Designing a minibinder against a peptidase M41 protein

The target is the peptidase M41 domain-containing protein from Limimaricola cinnabarinus.

Target sequence: MDLQHALDGLRPGGCAAHRERIAIHEAGHALAHHLLGITRPTAMRLTLGGGMVEVETLVETQTLAQLEARLQTLLAGRAAERMLLGDVSAGAGGGEGSDLAMATDTALRIETVFGLGGQGPLWIPGSAQHLTLDRSLAVRVRERLEAAETAAGHLLKPHLATLRRLAEKLWIEDEIEGEALERLLGEPAGLTP

Starting binder sequence: RPRIIERRSSDGTRVTLRYDDGRAVVFLLDNRRRLRPVEPVEDIEDIRIVADFYGVDLADVLR

Here is the predicted structure of the unmutated complex.
């Protein structure tokens, strides 16, 4: 069923397209969290100002692998938009700038204060000013973000049916949480031929 | 063993540190990774746990 077609009779066209993009974006986050298994999505909500995903995790020491997974979750909204809509919103609304800001800072910290980058065990100061003043650092951060977004796309691609169902359910009901969310996320990729 | 609950929005992330006995402490983490408690925190260890989780210097949170 075409989500856009099902909802056109309920709302004005421009507002419906915006809400569809937000729903797809948030579904990407929730599904990526679930598939990577480092965090557990507990709720999704669509509001007047945008979307929201709630996740839960145990407090643990973070490894490089876990930080890279976190980058994928942060960029999964963009990846979902690209896969289902063919483009990515350019900071047009709900959450996009926030996701990129957090992803950029996380990637920066991997390369600097955490000392987990490809330069070996090296601590250096890491702030936004360093990105503007150090072209080599900026290139490494950008490359890490690009790799993470590509990985998020690969992560989601086998699960497009689940992604569409999450987005459609969120669009129609404005929120998904608890057992309903767990059931939608629990469908394996191979269940739908 | 406490859990972190993140609720992300366009303005930043609401972070709840929740313990098994139901006690919870709420923080705001903005897009520049400034971490601040929503209300005064009685136990500095709660601040340390969350700051460490996000890689934020404890001194910056206490300032």
């Amino acid at each position: 069923m075409d989500l856009q077609h099902a909802l056109d009779g309920l709302r004005p066209g421009g507002c419906a397209a915006h809400r569809e993009r937000i729903a797809i974006h948030e579904a990407g986050h929730a599904l990526a969290h679930h598939l990577l298994g480092i965090t557990r999505p507990t709720a999704m909500r669509l509001t007047l100002g945008g979307g929201m995903v709630e996740v839960e995790t145990l407090v643990e020491t973070q490894t490089l692998a876990q930080l890279e997974a976190r980058l994928q979750t942060l960029l999964a909204g963009r990846a979902a938009e690209r896969m289902l809509l063919g483009d990515v919103s350019a900071g047009a609304g709900g959450g996009e700038g926030s996701d990129l800001a957090m992803a950029t800072d996380t990637a920066l910290r991997i390369e600097t204060v955490f000392g987990l980058g490809g330069q070996g065990p090296l601590w250096i100061p890491g702030s936004a000013q360093h990105l503007t003043l150090d072209r080599s650092l900026a290139v490494r951060v950008r490359e890490r973000l690009e790799a993470a977004e590509t990985a998020a796309g690969h992560l989601l691609k086998p699960h497009l049916a689940t992604l569409r169902r999450l987005a459609e359910k969120l669009w129609i009901e404005d929120e998904i949480e608890g057992e309903a969310l767990e059931r939608l996320l629990g469908e394996p990729a191979g269940l739908t031929p | 063993r406490p859990r972190i609950i993140e609720r992300r929005s366009s303005d930043g992330t609401r972070v709840t540190l929740r313990y098994d006995d139901g006690r919870a402490v709420v923080f705001l983490l903005d897009n520049r990774r400034r971490l601040r408690p929503v209300e005064p925190v009685e136990d500095i260890e709660d601040i340390r746990i969350v700051a460490d989780f996000y890689g934020v210097d404890l001194a910056d949170v206490l300032r």

Every structure and binding outcome here is a prediction from a computed complex, not a measurement.

1. We begin with R1K, R3N and E6D. The binder's Arg1 only grazes target Leu58. In its first strand, Arg3 rests on that leucine and forms a salt bridge with target Glu56, while Glu6 pairs with the backbone of target Val55 and bridges to target Arg70. The substitutions are predicted to render the binder far less potent, so we keep the starting design. The variant cannot be placed reliably, leaving no new contacts to inspect. Weakened salt bridges are a plausible cause, since asparagine is uncharged and aspartate is shorter than glutamate.

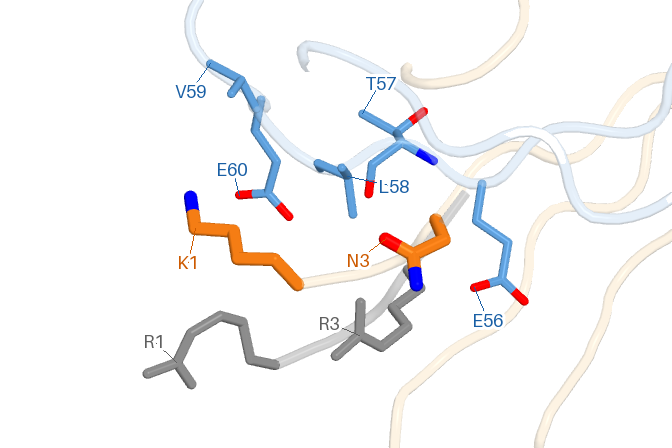
R3N and R1K near target Glu56, Leu58 and Glu60, with old side chains in gray, new ones in orange and target residues in blue. Dashes in these pictures mark polar contacts in a single prediction; only those that persist from model to model count as bonds in the text.

2. Next come R8F and D21S. In the binder's first strand, Arg8 touches target Met102 and forms a salt bridge with target Asp99, close to target Arg70. Binder Asp21, in a loop, makes no lasting contact. The model says the pair strengthens the interface, and we carry both forward. Phe8 keeps the backbone hydrogen bond to target Val53 and settles against target Val55. Exchanging charge repulsion for nonpolar packing probably helps, although neither substitution is tested alone.

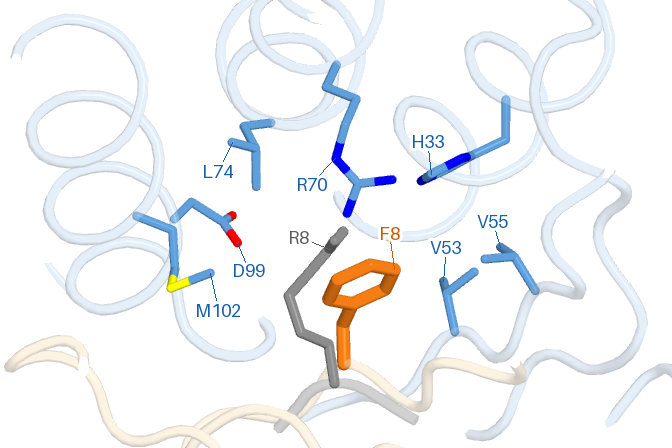
R8F among target Val53, Val55, Arg70, Asp99 and Met102.

3. Now consider F8Q, R33G and F53E. Binder Phe8 lies against target Val55. Arg33, in the binder's fourth strand, forms a salt bridge with target Asp105, and Phe53, in its helix, touches target Thr57 and Gln62. The predicted change in binding is a large decrease, so variant 2 remains the best design so far. No dependable binding arrangement emerges. Replacing both aromatic rings with polar side chains may remove packing that holds the binder in place.

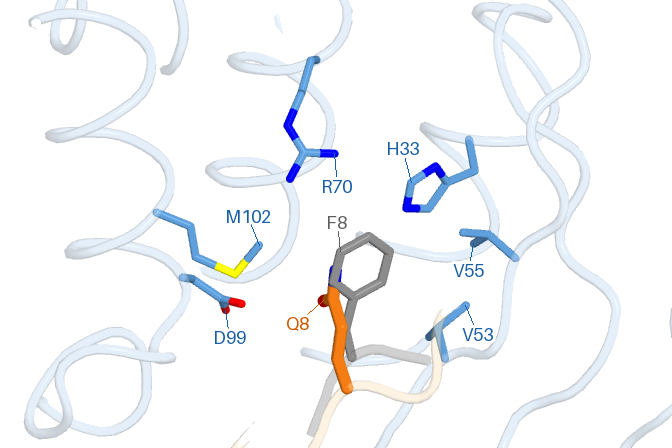
F8Q with target Val53, Val55, Arg70 and Met102.

4. This variant pairs L28W with R33G. Leu28, in the binder's third strand, has no regular target partner, while binder Arg33 sits near both Asp105 and Arg109 of the target. The pair is expected to make the binder more potent, and we keep it. Trp28 makes no steady contact either, and Gly33 only brushes target Asp105. Relief of repulsion from target Arg109 may outweigh the lost salt bridge, though the tryptophan could also act through the binder's fold.

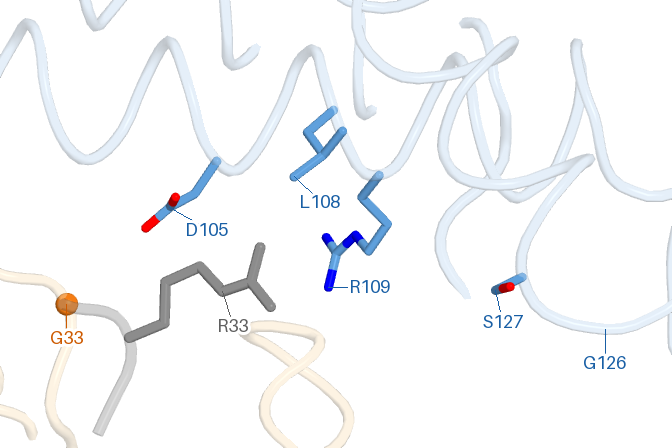
R33G beside target Asp105, Leu108 and Arg109.

5. We turn to S10A, I49E and F53V. The binder's loop residue Ser10 touches target Gly94, and its helix rests Ile49 on target Val59 and Phe53 on target Thr57. The model says the interface weakens greatly, so we stay with variant 4. Ala10 makes only faint contact, Glu49 leaves target Val59 and lies near target Glu60, and Val53 bonds to target Gln62 through its backbone but loses the ring's packing. Lost nonpolar contact and new repulsion probably both contribute.

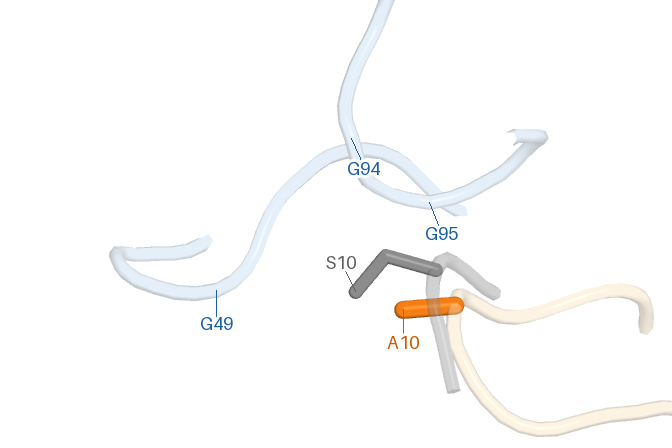
S10A near target Gly49, Gly94 and Gly95.

6. What about R7H with S10T? In the binder's first strand, Arg7 lies on target Met52 and forms a salt bridge with target Glu54, near target Arg45. Binder Ser10 touches target Gly94. Computed binding decreases, and we discard the pair. His7 and Thr10 retain the packing, but the salt bridge disappears, as does the contact between binder Leu29 and target Met102. The bridge may be worth more than escaping the nearby positive charge.

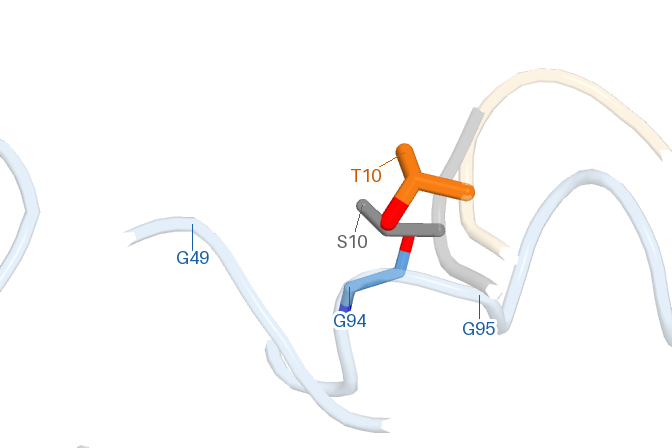
S10T alongside target Gly49, Gly94 and Gly95.

7. The substitutions N31P, G55L and V56I all fall in binder loops. Asn31 hydrogen-bonds to target Ser98, Gly55 grazes target Arg109, and Val56 has no steady partner. Together they render the binder more potent in the prediction, giving a new best design so far. Pro31 rests on target Ser98 and makes a backbone hydrogen bond with target Met102. Leu55 nestles against the target's Leu67, Arg109 and Phe114, bonding to that arginine through its backbone, while Ile56 hardly reaches the target. Filling this largely nonpolar patch and stiffening the loop at position 31 are both plausible reasons.

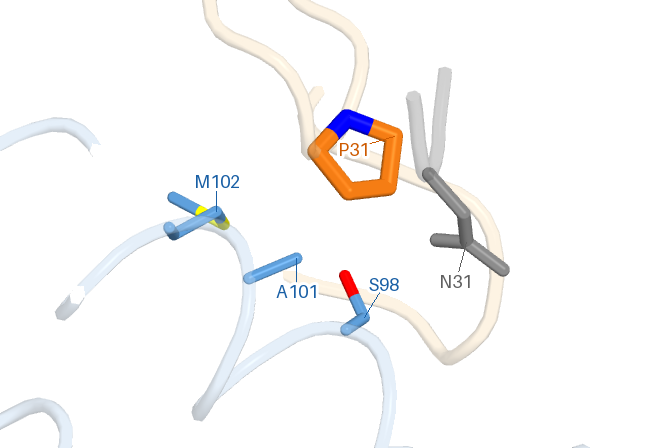
N31P next to target Ser98, Ala101 and Met102.

8. Next we have D30S, R32A and E42P. The binder's strand residue Asp30 and loop residue Glu42 make no lasting target contact, and its loop residue Arg32 only skims target Asp105. The model says this set weakens the interface severely, so it is dropped. The new residues gain no contacts, and binder Pro2 loses its hold on target Val59. Contacts at the substituted positions do not explain the result, though proline might distort the fold.

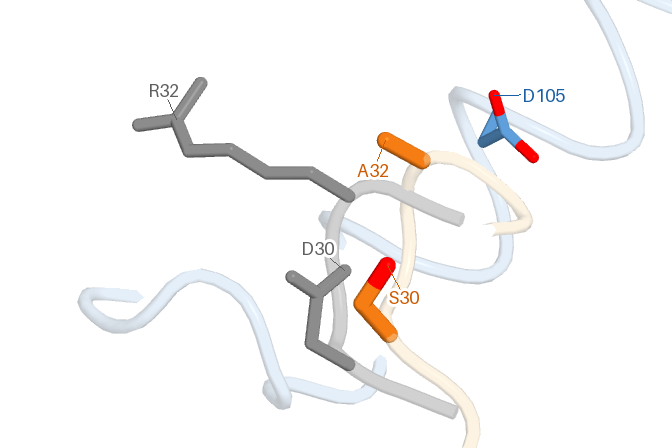
R32A and D30S with target Asp105.

9. Now take S10P, T13V and R32A. All the old binder residues make only glancing contact: Ser10 with target Ser98 and nearby glycines, Thr13 in the second strand with target Met102, and Arg32 with target Asp105. Predicted binding shows essentially no change, and variant 7 stays. Pro10 meets target Gly50 and Gly94 and makes a backbone hydrogen bond to target Ser98, while Val13 leans on target Met102. These gains may be offset by binder Phe8 slipping from target His33 and Val55.

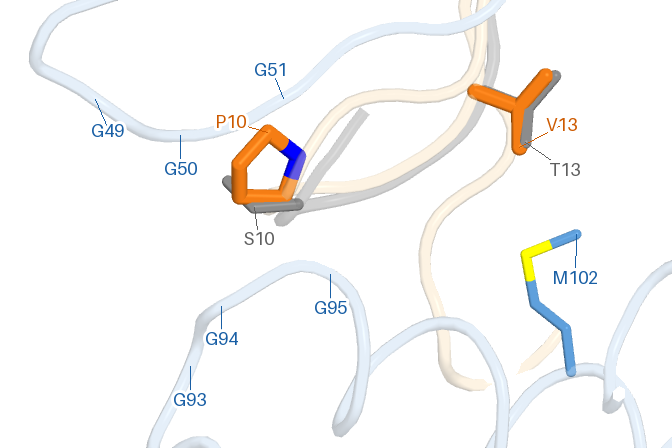
S10P and T13V near target Gly50, Gly94 and Met102.

10. Here S10P and R32A appear without T13V, again replacing light contacts around target Ser98 and Asp105. They leave the binder neither more nor less potent in the model, and are not kept. Pro10 touches target Gly94 and bonds to target Ser98, while binder Arg7 loses its salt bridge with target Glu54. Comparison with variant 9 suggests that T13V matters little.

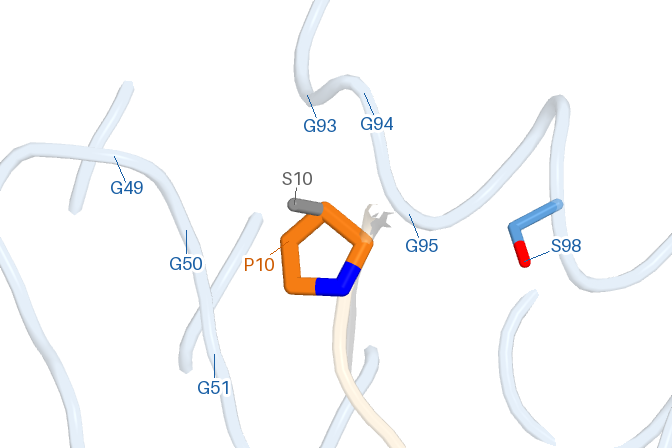
S10P with target Gly93, Gly94, Gly95 and Ser98.

11. This time S10P accompanies D30S, replacing the binder's lightly engaged serine and an aspartate with no steady target partner. The model says the interface is about as strong as before, so we keep variant 7. Pro10 touches target Gly50, and Ser30 gains nothing. Since D30S and R32A are each tolerated alongside S10P, E42P becomes the likeliest culprit in variant 8.

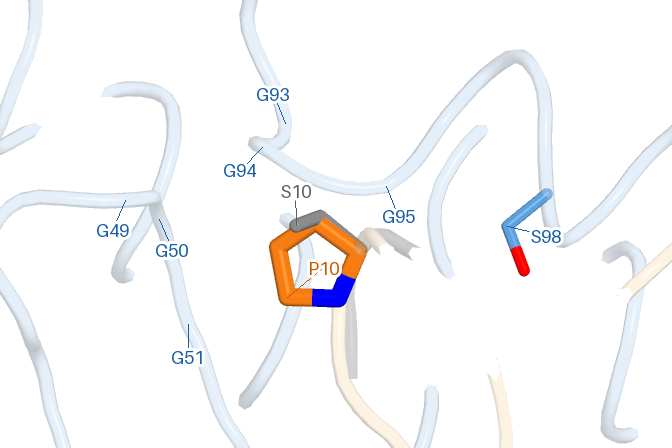
S10P beside target Gly49, Gly50, Gly51 and Ser98.

12. We return to the binder's first strand with I4Y and E6Y. Ile4 pairs with the backbone of target Thr57 and touches target Val59, while Glu6 pairs with target Val55 and forms the salt bridge to target Arg70. Predicted binding falls sharply, and neither substitution is retained. The model finds no convincing placement. Tyrosine cannot replace the salt bridge, and the bulky rings may obstruct strand pairing.

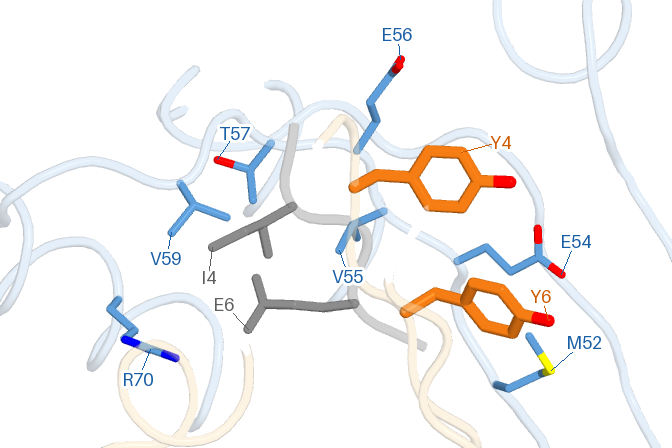
E6Y and I4Y near target Val55, Thr57, Val59 and Arg70.

13. Consider I4V with F8W. Binder Ile4 touches target Val59, and binder Phe8 sits among the target's His33, Val55 and Met102. The pair is predicted to render the binder less potent, so we set it aside. Val4 keeps the same partners. Trp8 holds its backbone bond and the contact with target His33, but trades the target's Val55 and Met102 for His29, Thr73 and Leu74. Binder Phe53 also loses contact with target Arg70. The larger ring may fit less comfortably, or the smaller valine may pack less fully.

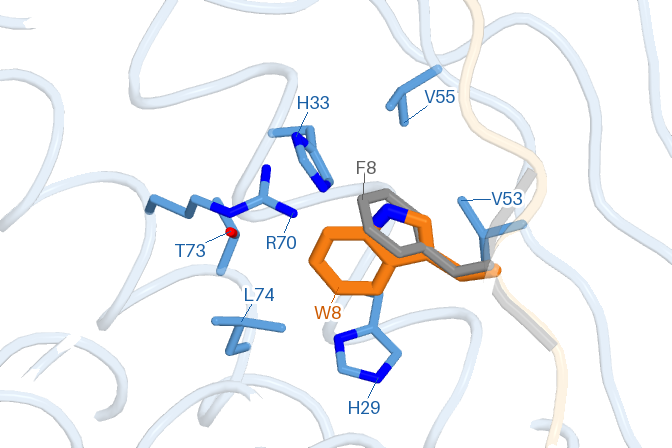
F8W among target His29, His33, Val55, Thr73 and Leu74.

14. Next are R3A and I56P. Binder Arg3 lies along target Glu56 and Leu58, forming a salt bridge with the former, and binder Ile56 grazes target Arg109. The model says the interface becomes much weaker, and variant 7 stands. Ala3 scarcely reaches target Glu56, Pro56 has no steady contact, and the binder shifts so that its Pro2 and Ile4 leave target Val59. Arg3 may help align the strand, although the new proline could also disturb its own loop.

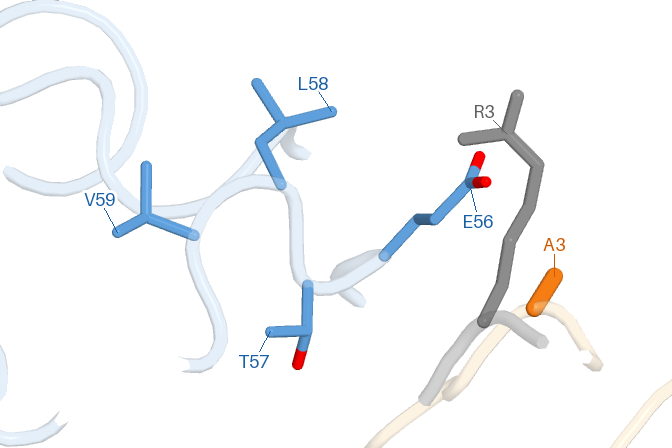
R3A beside target Glu56, Thr57, Leu58 and Val59.

15. This variant combines I4N, E6Y and F53N. The binder's Ile4 touches target Val59, its Glu6 bridges to target Arg70, and its Phe53 rests against the target's Thr57, Gln62 and Arg70. The computed change in binding is a large decrease, and we reject the set. With no trustworthy placement, we can only infer that losing nonpolar packing together with a salt bridge is too costly.

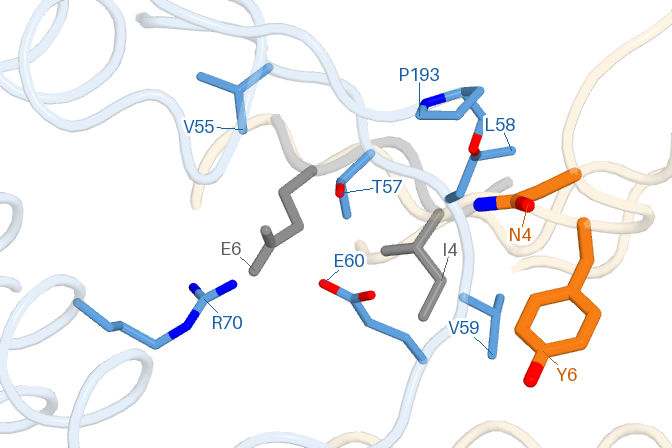
E6Y and I4N, with the variant overlaid on the earlier design's pose, near target Val55, Thr57, Val59 and Arg70.

16. Now we try I4R and R7Q. Binder Ile4 lies against target Val59, while binder Arg7 touches target Met52 and bridges to target Glu54. These substitutions are expected to make the binder far less potent, and neither goes forward. The modelled complex is too uncertain to supply contacts. A charged side chain probably suits the target's valine poorly, and glutamine cannot preserve the salt bridge.

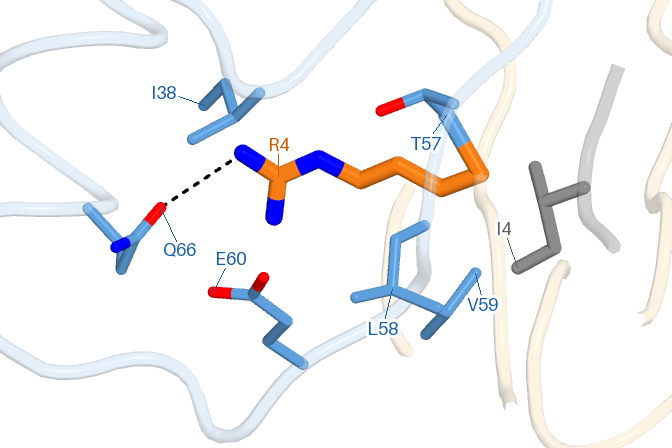
I4R near target Thr57, Val59, Glu60 and Gln66.

17. Take F8Y with L55G. Binder Phe8 contacts the target's His33, Val55 and Met102, and binder Leu55 covers the target's Leu67, Arg109 and Phe114. The model says the pair weakens the interface, so the best design so far is unchanged. Tyr8 keeps most of the packing and hydrogen-bonds to target Arg70, but leaves target His33. Gly55 merely brushes the patch that leucine covered. Uncovering that patch is a likely cost, though the added hydroxyl may share the blame.

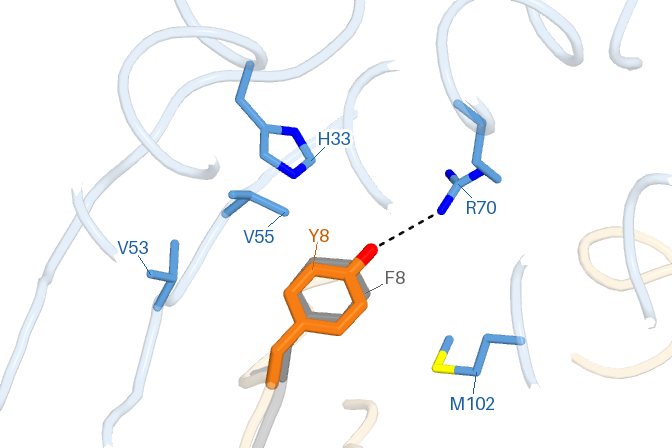
F8Y among target His33, Val55, Arg70 and Met102.

18. We come to P2L and L55Y. The binder's loop residue Pro2 touches target Val59 and pairs with its backbone, while binder Leu55 occupies the patch around target Leu67 and Phe114. Predicted binding is about the same, so the pair is not adopted. Leu2 preserves the proline's contacts. Tyr55 still covers the patch and reaches target Gln62 and Val113, while binder Ile49 loses touch with target Val59. Both positions seem to accept another side chain that maintains packing.

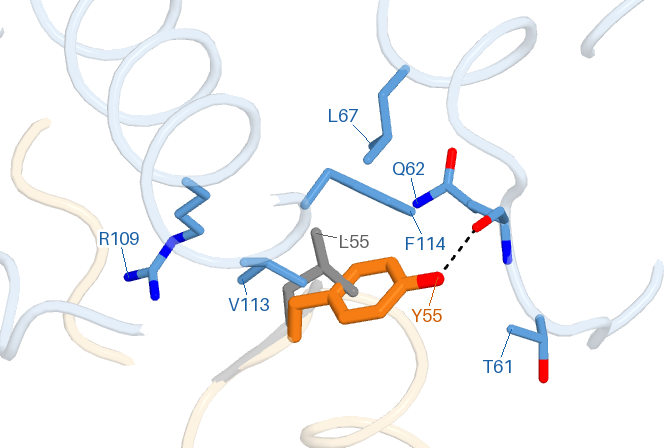
L55Y with target Gln62, Leu67, Arg109, Val113 and Phe114.

The best design overall is variant 7, which carries R8F, D21S, L28W, N31P, R33G, G55L and V56I. Its interface is modelled with confidence, and it is predicted to bind far better than the starting design.

Final binder sequence: RPRIIERFSSDGTRVTLRYDSGRAVVFWLDPRGRLRPVEPVEDIEDIRIVADFYLIDLADVLR

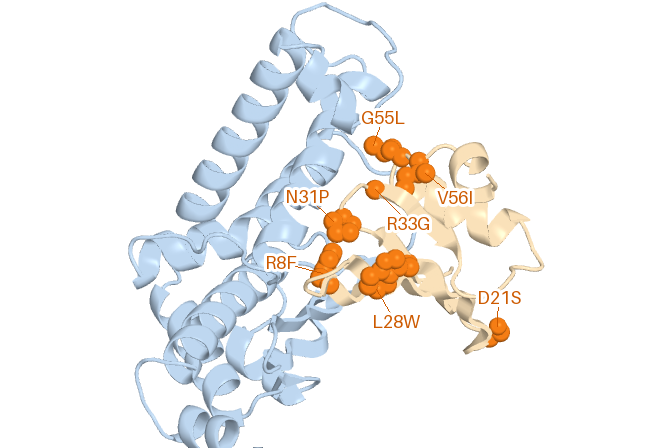
The whole final complex, with the target in pale blue, the binder in pale orange and side chains that differ from the start as orange spheres.

So what does this target want? The predictions favor a binder strand whose positions 2, 4, 6 and 8 pair backbone to backbone with the target's Val59, Thr57, Val55 and Val53. Along it they favor long, complementary charges: Arg3 for target Glu56, Glu6 for target Arg70 and Arg7 for target Glu54.

Around that strand, they favor nonpolar packing: binder Ile4 and Ile49 on target Val59, Phe8 against target Val55 and Met102, Phe53 over target Thr57, and leucine or tyrosine at position 55 against target Leu67 and Phe114. The binder's Pro31 and Gly33 add backbone contacts to target Met102 and Arg109.

The predictions argue against removing the salt bridges at positions 3, 6 and 7, putting polar or charged residues at 4, 49 or 53, enlarging Phe8, or introducing proline at 42. They also lean against arginine at 8 and 33, where it faces the target's own arginines. Because every variant combines substitutions, each of these preferences remains an inference.